A cysteine at the foot of a glycine-rich loop marks this site on the PTS EIIB type-3 domain-containing protein from Erysipelotrichales. The binder is a 66-residue minibinder that meets it with two helices. All structures and effects on binding described here are computed, not measured, and may be mistaken.

Target sequence: MLRMVICCGGGMSSSVISVQIKKAIEDKGWEDEISVAFMPLLFLVKHQEEFDIAMLCPHTMHHAQEMARKNEIQLPMYVIPARLYGSMNLEYLREDAEDILKIYAETKENPLHFPGEKFLEVKRNTSHRRWIKKHPQAVQD

Starting binder: SEELRMKFESDFDHDFYFFLHTMEEIADELGLDDEQEDKFDDEIQKEEKAMIKHYLEVLKMIDELQ

Computed backbone of the complex, before any changes:
């Protein structure tokens, strides 16, 4: 079970986004493979042991950096690309989460981004995995 | 107050999502080629950065008025 939490400034739990994600889990048959919760980033400190990874909305990046500097969060925090925030494509989010967890196991950096990417400057609209398949030169830079 | 901060943050989450979501829908409907899409993405990214900057400025103002 991959336990994901999407963290924004607010909870997003009653939004169109949460309904879309719940439906996508059902449509893919992933109820036994992943779970996706929603909460404000501020609430993560007390709930971080419930999850394997936090998927951060882009505008919470600076708050997450501060929380990490203060050692308030031990959970890997991944700042998602803006275009993935706008689409909330569950398949791409899951792929990025799985690949970020591998990077986190090798590094102690938090919040995280993929090699060759910078926070808030990522233009891709797919997972990193699919992007590098189509653009193999991006990995070398 | 915490209530004011949370209301602002929730409203921004929603507005930012729908801005980006709408831009994706427009790009899909226009059928842009790779060069046109890159220019479109550049202009959208400028607006993304401006929105995030204003979000952070408002949060700072709320925190300073406590």
């Amino acid at each position: 079970m991959l336990r994901m939490v999407i963290c924004c400034g607010g909870g997003m739990s009653s939004s169109v986004i949460s309904v879309q994600i719940k439906k996508a889990i059902e449509d893919k048959g992933w109820e036994d493979e992943i779970s996706v919760a929603f909460m404000p980033l501020l609430f993560l400190v007390k709930h971080q042991e419930e999850f394997d990874i936090a998927m951060l909305c882009p505008h919470t990046m600076h708050h997450a950096q501060e929380m990490a500097r203060k050692n308030e969060i031990q959970l890997p925090m991944y700042v998602i690309p803006a275009r993935l925030y706008g689409s909330m494509n569950l398949e791409y989010l899951r792929e990025d989460a799985e690949d970020i967890l591998k990077i986190y196991a090798e590094t102690k950096e938090n919040p995280l981004h993929f090699p060759g990417e910078k926070f808030l400057e990522v233009k891709r609209n797919t997972s990193h995995r699919r992007w590098i398949k189509k653009h193999p030169q991006a990995v070398q830079d | 107050s915490e209530e004011l901060r949370m209301k602002f943050e929730s409203d921004f989450d929603h507005d930012f999502y729908f801005f980006l979501h709408t831009m994706e829908e427009i790009a899909d409907e226009l059928g842009l080629d790779d060069e046109q899409e890159d220019k479109f993405d550049d202009e959208i990214q400028k607006e993304e950065k401006a929105m995030i900057k204003h979000y952070l400025e408002v949060l700072k103002m709320i925190d300073e008025l406590q």

At the start, the binder's first helix places Asp13 against target Cys8, where it hydrogen bonds to the backbone of Gly9 and Gly10 and to His59. The second helix runs past target Pro58, His59 and His62, and its acidic side chains pair with target Arg83 and Lys123. Each round mutates the reference, meaning the best binder so far, and is compared with it.

Round 1 changes Glu9 to Asp and Tyr55 to Asp, and the pair is predicted to destabilize the complex. Position 9 still lies against target Gly9, but Asp55 hardly reaches target His59, which the tyrosine ring covers. The lost ring contact is a plausible cause.

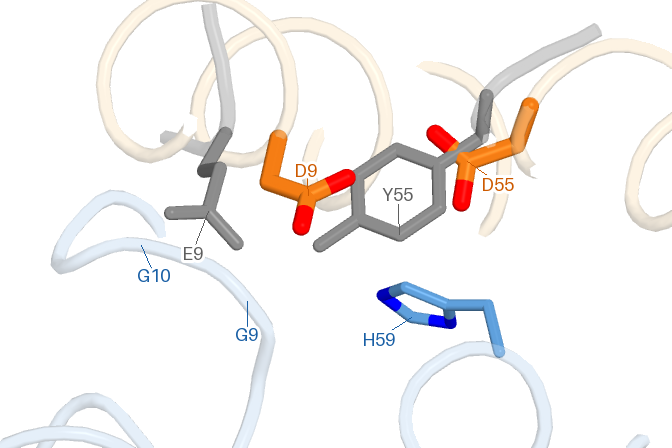
Glu9 to Asp and Tyr55 to Asp near target Gly9, Gly10 and His59, with old side chains gray, new ones orange and target residues blue. In every panel, a dashed line is a polar contact in that particular model; the text goes by what most predictions agree on, which may be fewer bonds.

With Ser10 to Arg and Tyr55 to Ser, round 2 is predicted to bind far worse. No reliable pose emerges. Ser10 only grazes target Gly10 and Gly11, so arginine may crowd that loop, while serine at 55 lacks the ring that meets target His59.

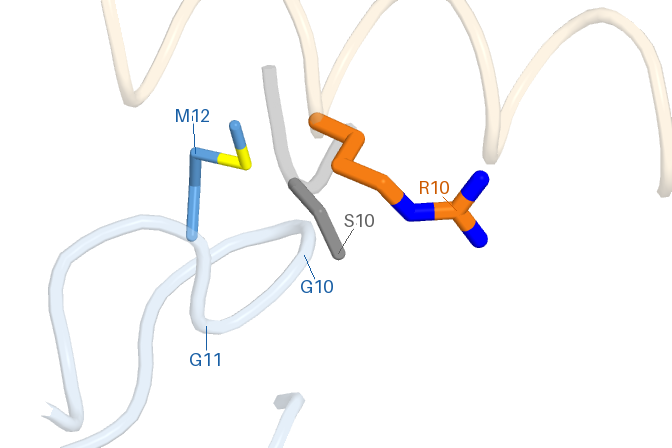
Ser10 to Arg beside target Gly10, Gly11 and Met12.

Round 3, Lys49 to Leu with Tyr55 to Lys, is computed to be strongly unfavorable. Leu49 gains contact with target Leu120, but Lys55 scarcely meets target His59. Binder Asp13 also loses target Cys8, and binder Ile52 loses target Pro58, suggesting a wider loosening.

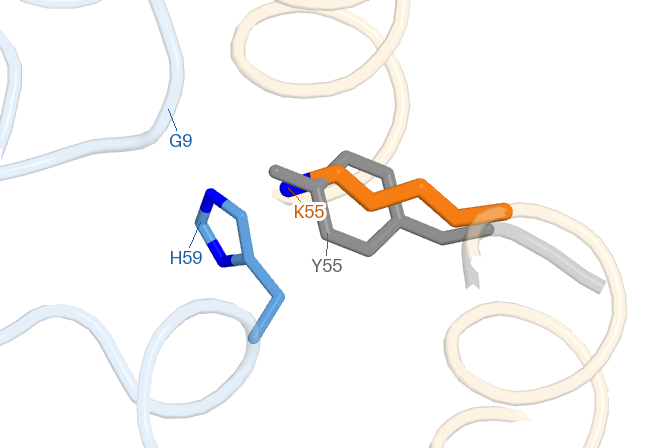
Tyr55 to Lys with target Gly9 and His59.

In round 4, Asp13 to Ser and Leu56 to Lys are predicted to destabilize the complex severely. The binder's placement becomes uncertain. A carboxylate suits the backbone NH groups of a glycine loop, and short, neutral serine probably cannot replace it. Leu56's contact with target His62 is also at stake.

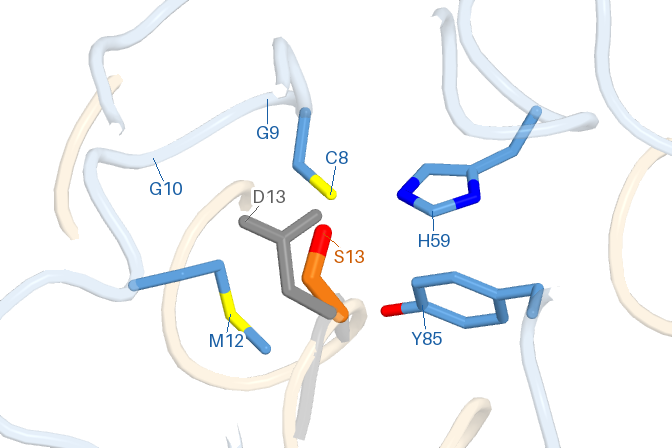
Asp13 to Ser, overlaid on the reference pose, with target Cys8, Gly9, Gly10 and His59.

Round 5 takes Asp13 to Trp and Leu20 to Arg, and the variant is predicted to bind much worse. Again there is no dependable pose. Tryptophan seems too bulky for the aspartate's polar niche, and arginine puts a charge where Leu20 rests on target Ala82.

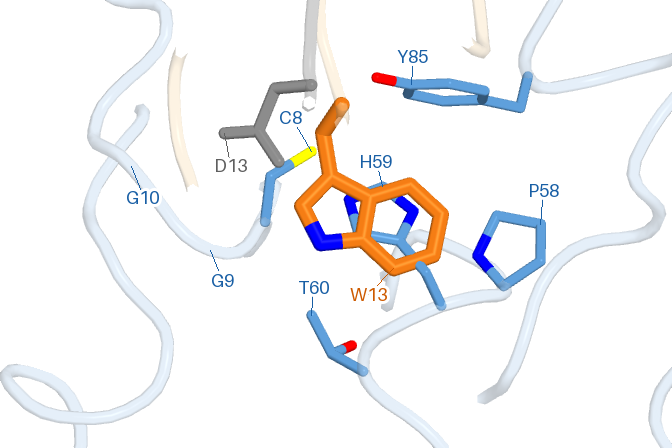
Asp13 to Trp, overlaid on the reference pose, among target Cys8, Gly9, Gly10, His59 and Tyr85.

Glu9 to Gln, alone in round 6, is predicted to stabilize the complex. Both side chains lie against target Gly9, so the contacts do not explain the gain. Removing a negative charge near the loop that already holds binder Asp13 may help. This variant becomes the reference.

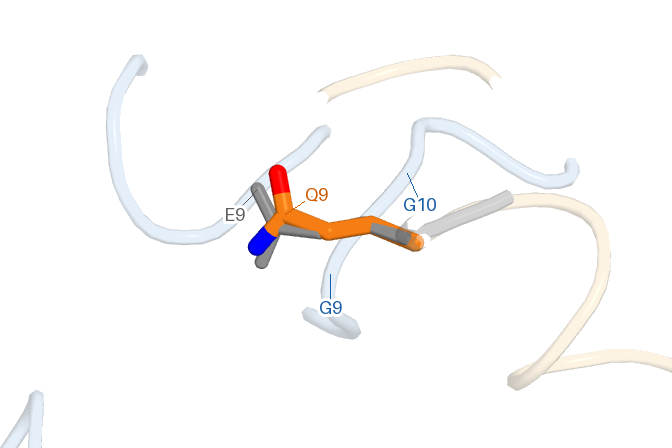
Glu9 to Gln beside target Gly9 and Gly10.

Round 7 pairs Asp13 to Glu with Glu24 to Asp, which is computed to be unfavorable. Glu13 keeps the aspartate's hydrogen bonds and presses additionally on target Gly10 and His59, while Asp24 keeps the salt bridge to target Arg83. The contacts show no clear fault, though the longer Glu13 may fit less comfortably.

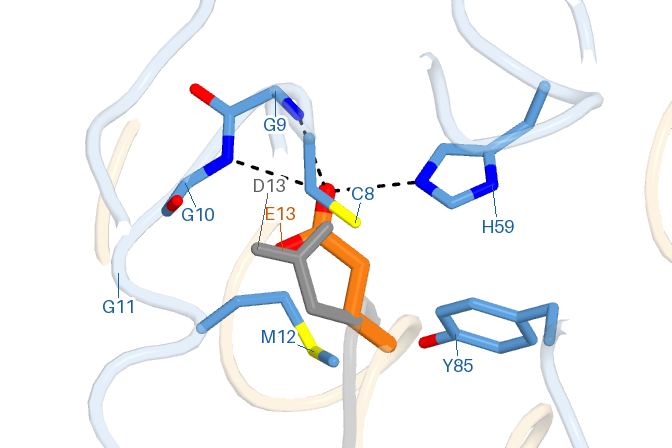
Asp13 to Glu among target Cys8, Gly9, Gly10, Met12, His59 and Tyr85.

Round 8 brings Glu24 to Ala and Glu48 to Met, and the design is predicted to bind better. Ala24 gives up the salt bridge to target Arg83 and sits against target Gly86. Where Glu48 meets only target Ala82, Met48 spans Pro58, Ala82 and Leu120, a nonpolar patch that should suit it better than a charge. Binder Leu20 also gains target Tyr85, although binder Asp13 and Tyr17 each lose a hydrogen bond. Both mutations enter the reference, with their separate shares unknown.

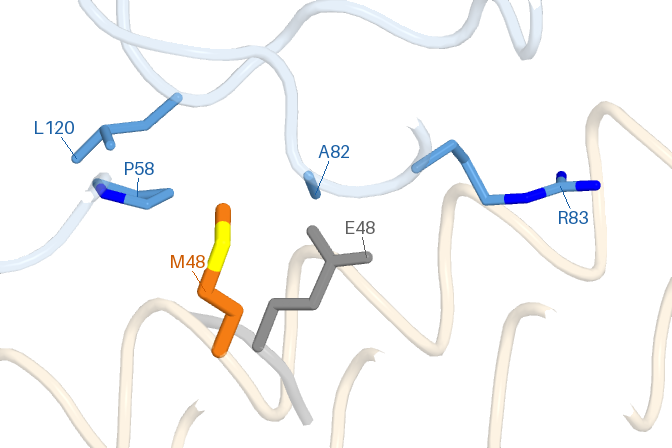
Glu48 to Met with target Pro58, Ala82, Arg83 and Leu120.

Ala50 to Leu and Leu56 to Tyr, in round 9, are predicted to destabilize the complex. Position 50 has no lasting target contact either way. Tyr56 keeps target His62, adds His63 and hydrogen bonds to the backbone of His59, while binder Ala24 leaves target Gly86. Extra contacts are evidently no guarantee of improvement.

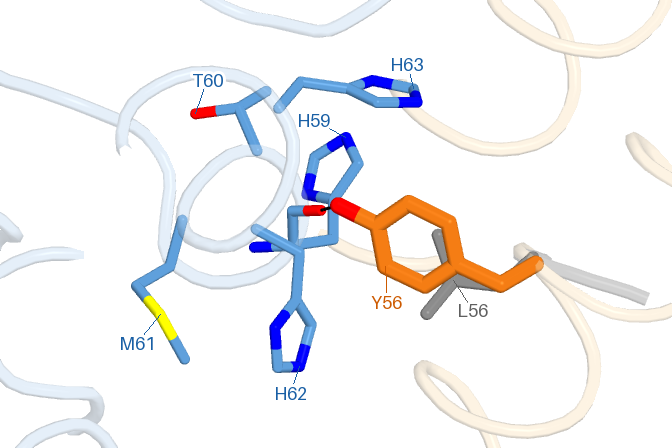
Leu56 to Tyr near target His59, His62 and His63.

Round 10 combines Asp13 to Ser with Tyr17 to His and is computed to be highly unfavorable. As with the earlier serine at 13, no trustworthy pose results, which points to the missing carboxylate. Histidine may also be a poor substitute for Tyr17 against target Ile17 and Tyr85.

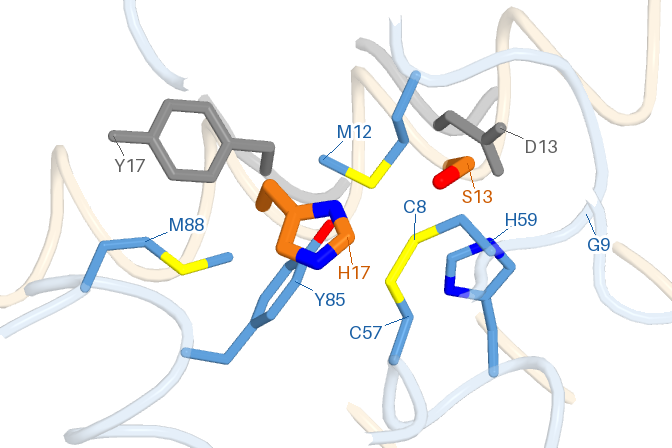
Asp13 to Ser and Tyr17 to His, overlaid on the reference pose, with target Cys8, Gly9, His59, Tyr85 and Met88.

For round 11, Ala27 to Ser and Ile52 to Thr yield a design predicted to bind far worse. Ser27 gains a hydrogen bond to target Arg83. However, Ile52 bridges target Pro58, His59 and Leu120, and the smaller, more polar threonine retains only His59, probably leaving the nonpolar patch underfilled.

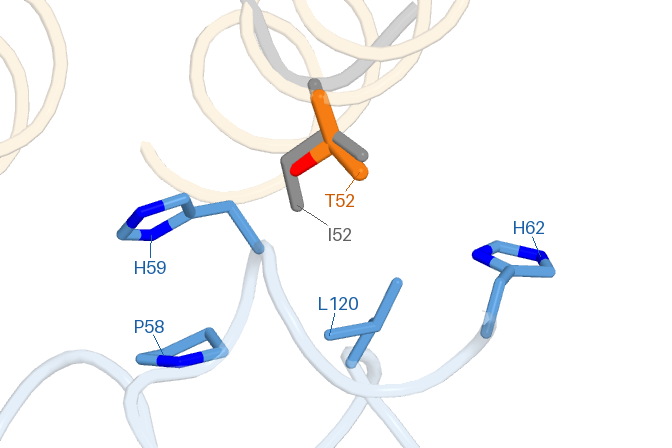
Ile52 to Thr with target Pro58, His59, His62 and Leu120.

Round 12 changes Gln9 to His and Met48 to Leu, and the result is computed to be unfavorable. His9 stays on target Gly9. Leu48 keeps target Leu120 but loses Pro58 and Ala82, which suggests that methionine's reach matters as well as its nonpolar character.

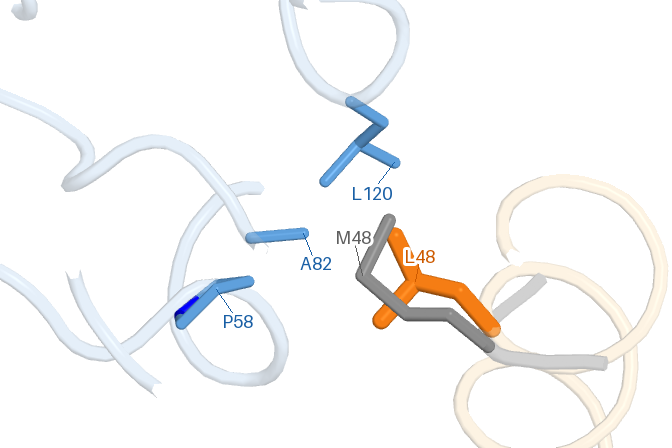
Met48 to Leu with target Pro58, Ala82 and Leu120.

Phe16 to Leu with Lys49 to Asn, in round 13, leaves predicted binding about the same. Leu16 meets the same target residues as phenylalanine, Pro58, His59 and Tyr85, so a ring seems dispensable here. Asn49 trades a salt bridge with target Glu121 for a hydrogen bond to the backbone of target Leu120. Neither mutation is kept.

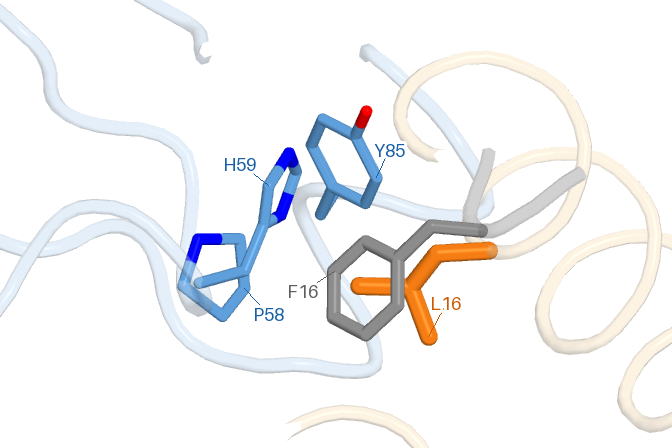
Phe16 to Leu against target Pro58, His59 and Tyr85.

In round 14, Ser10 to Gln and Met48 to Ser are predicted to bind worse. Gln10 lies on target Gly10 and Met12 but drops serine's hydrogen bond to the Gly11 backbone. Ser48 only brushes target Ala82, so once more a shorter side chain leaves the patch uncovered, a likely contributor.

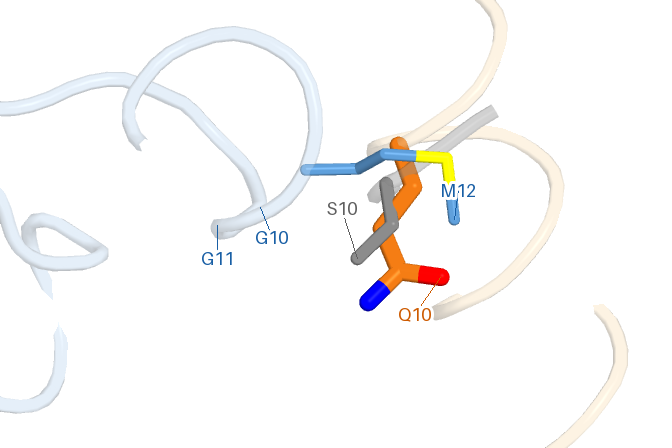
Ser10 to Gln beside target Gly10, Gly11 and Met12.

Round 15, His21 to Arg, is computed to be roughly neutral. Histidine hydrogen bonds to the backbone of target Gly86, whereas arginine only skims target Val16 and Gly86. That bond appears to contribute little, and the reference stands.

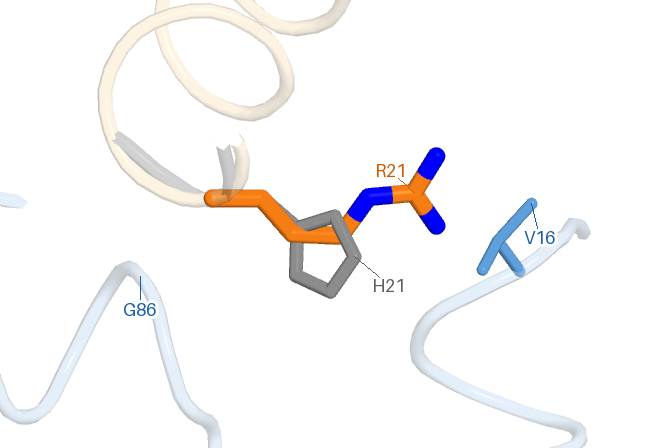
His21 to Arg near target Val16 and Gly86.

Round 16 introduces Ile26 to Leu and Gln45 to Leu, together predicted to stabilize the complex. Position 26 stays clear of the target. Leu45 loses glutamine's hydrogen bond to the backbone of target Glu121 but still lies on Glu121 and Lys123, whose carbon stems can plausibly accommodate a nonpolar neighbor. Binder Asp28 also gains a salt bridge to target Arg83. Both mutations are carried forward.

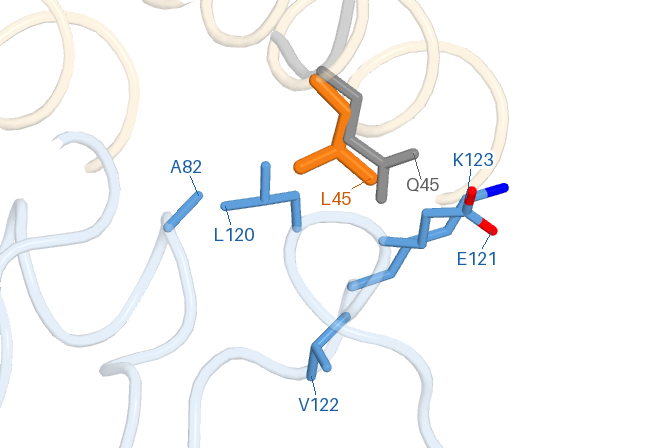
Gln45 to Leu with target Leu120, Glu121, Val122 and Lys123.

Ser10 to Thr, in round 17, is predicted to make little difference to binding. Serine is only in glancing contact with target Gly10 and Gly11 in this reference, and threonine hydrogen bonds to the Gly11 backbone. Either small hydroxyl side chain seems acceptable, and serine stays.

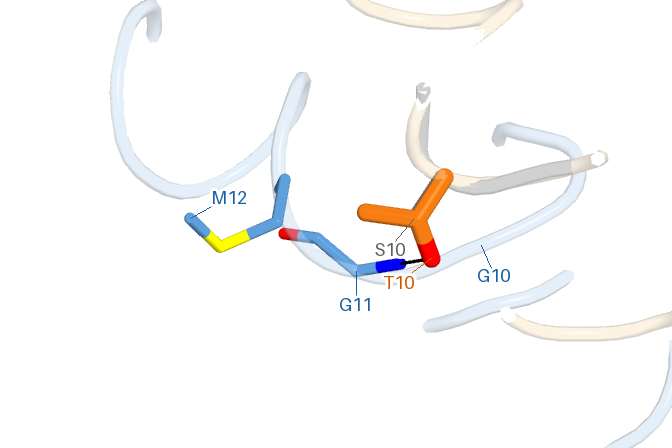
Ser10 to Thr beside target Gly10, Gly11 and Met12.

The best design overall is that of round 16, carrying Glu9 to Gln, Glu24 to Ala, Ile26 to Leu, Gln45 to Leu and Glu48 to Met. It is predicted to bind far better than the start, with a confidently modelled interface.

Final binder: SEELRMKFQSDFDHDFYFFLHTMAELADELGLDDEQEDKFDDEILKEMKAMIKHYLEVLKMIDELQ

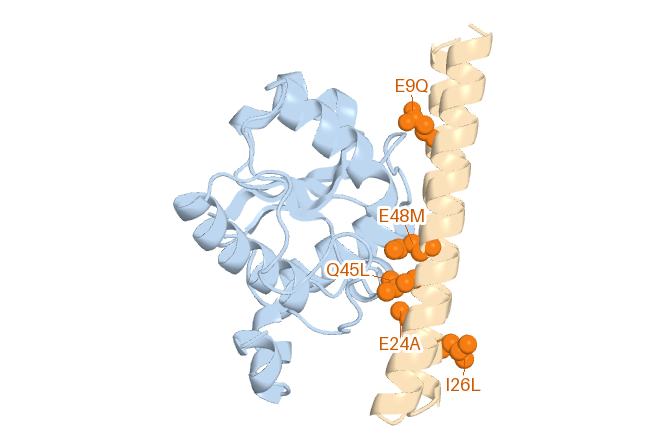
The final complex, with the target pale blue, the binder pale orange and side chains that differ from the start as orange spheres.

The predictions favor a binder that offers Asp13 to the target's glycine loop and His59, with neutral Gln9 and a small Ser or Thr at 10 nearby. They favor nonpolar cover over target Pro58, Ala82, Tyr85 and Leu120, supplied by Phe or Leu at 16, Leu20, the long Met48 and Ile52. Binder Tyr55 and Leu56 rest on target His59 and His62, and Ala24 and Leu45 appear in improved designs despite giving up polar bonds. Around this core, binder Asp28, Glu37 and Asp41 pair with target Arg83, and binder Asp38 and Asp42 with target Lys123.

The predictions disfavor replacing Asp13, shortening Met48 or Ile52, and exchanging Tyr55 for a small or charged side chain. Each of these warnings comes from paired mutations, so the firmest are those that recur with different partners, at positions 13, 48 and 55.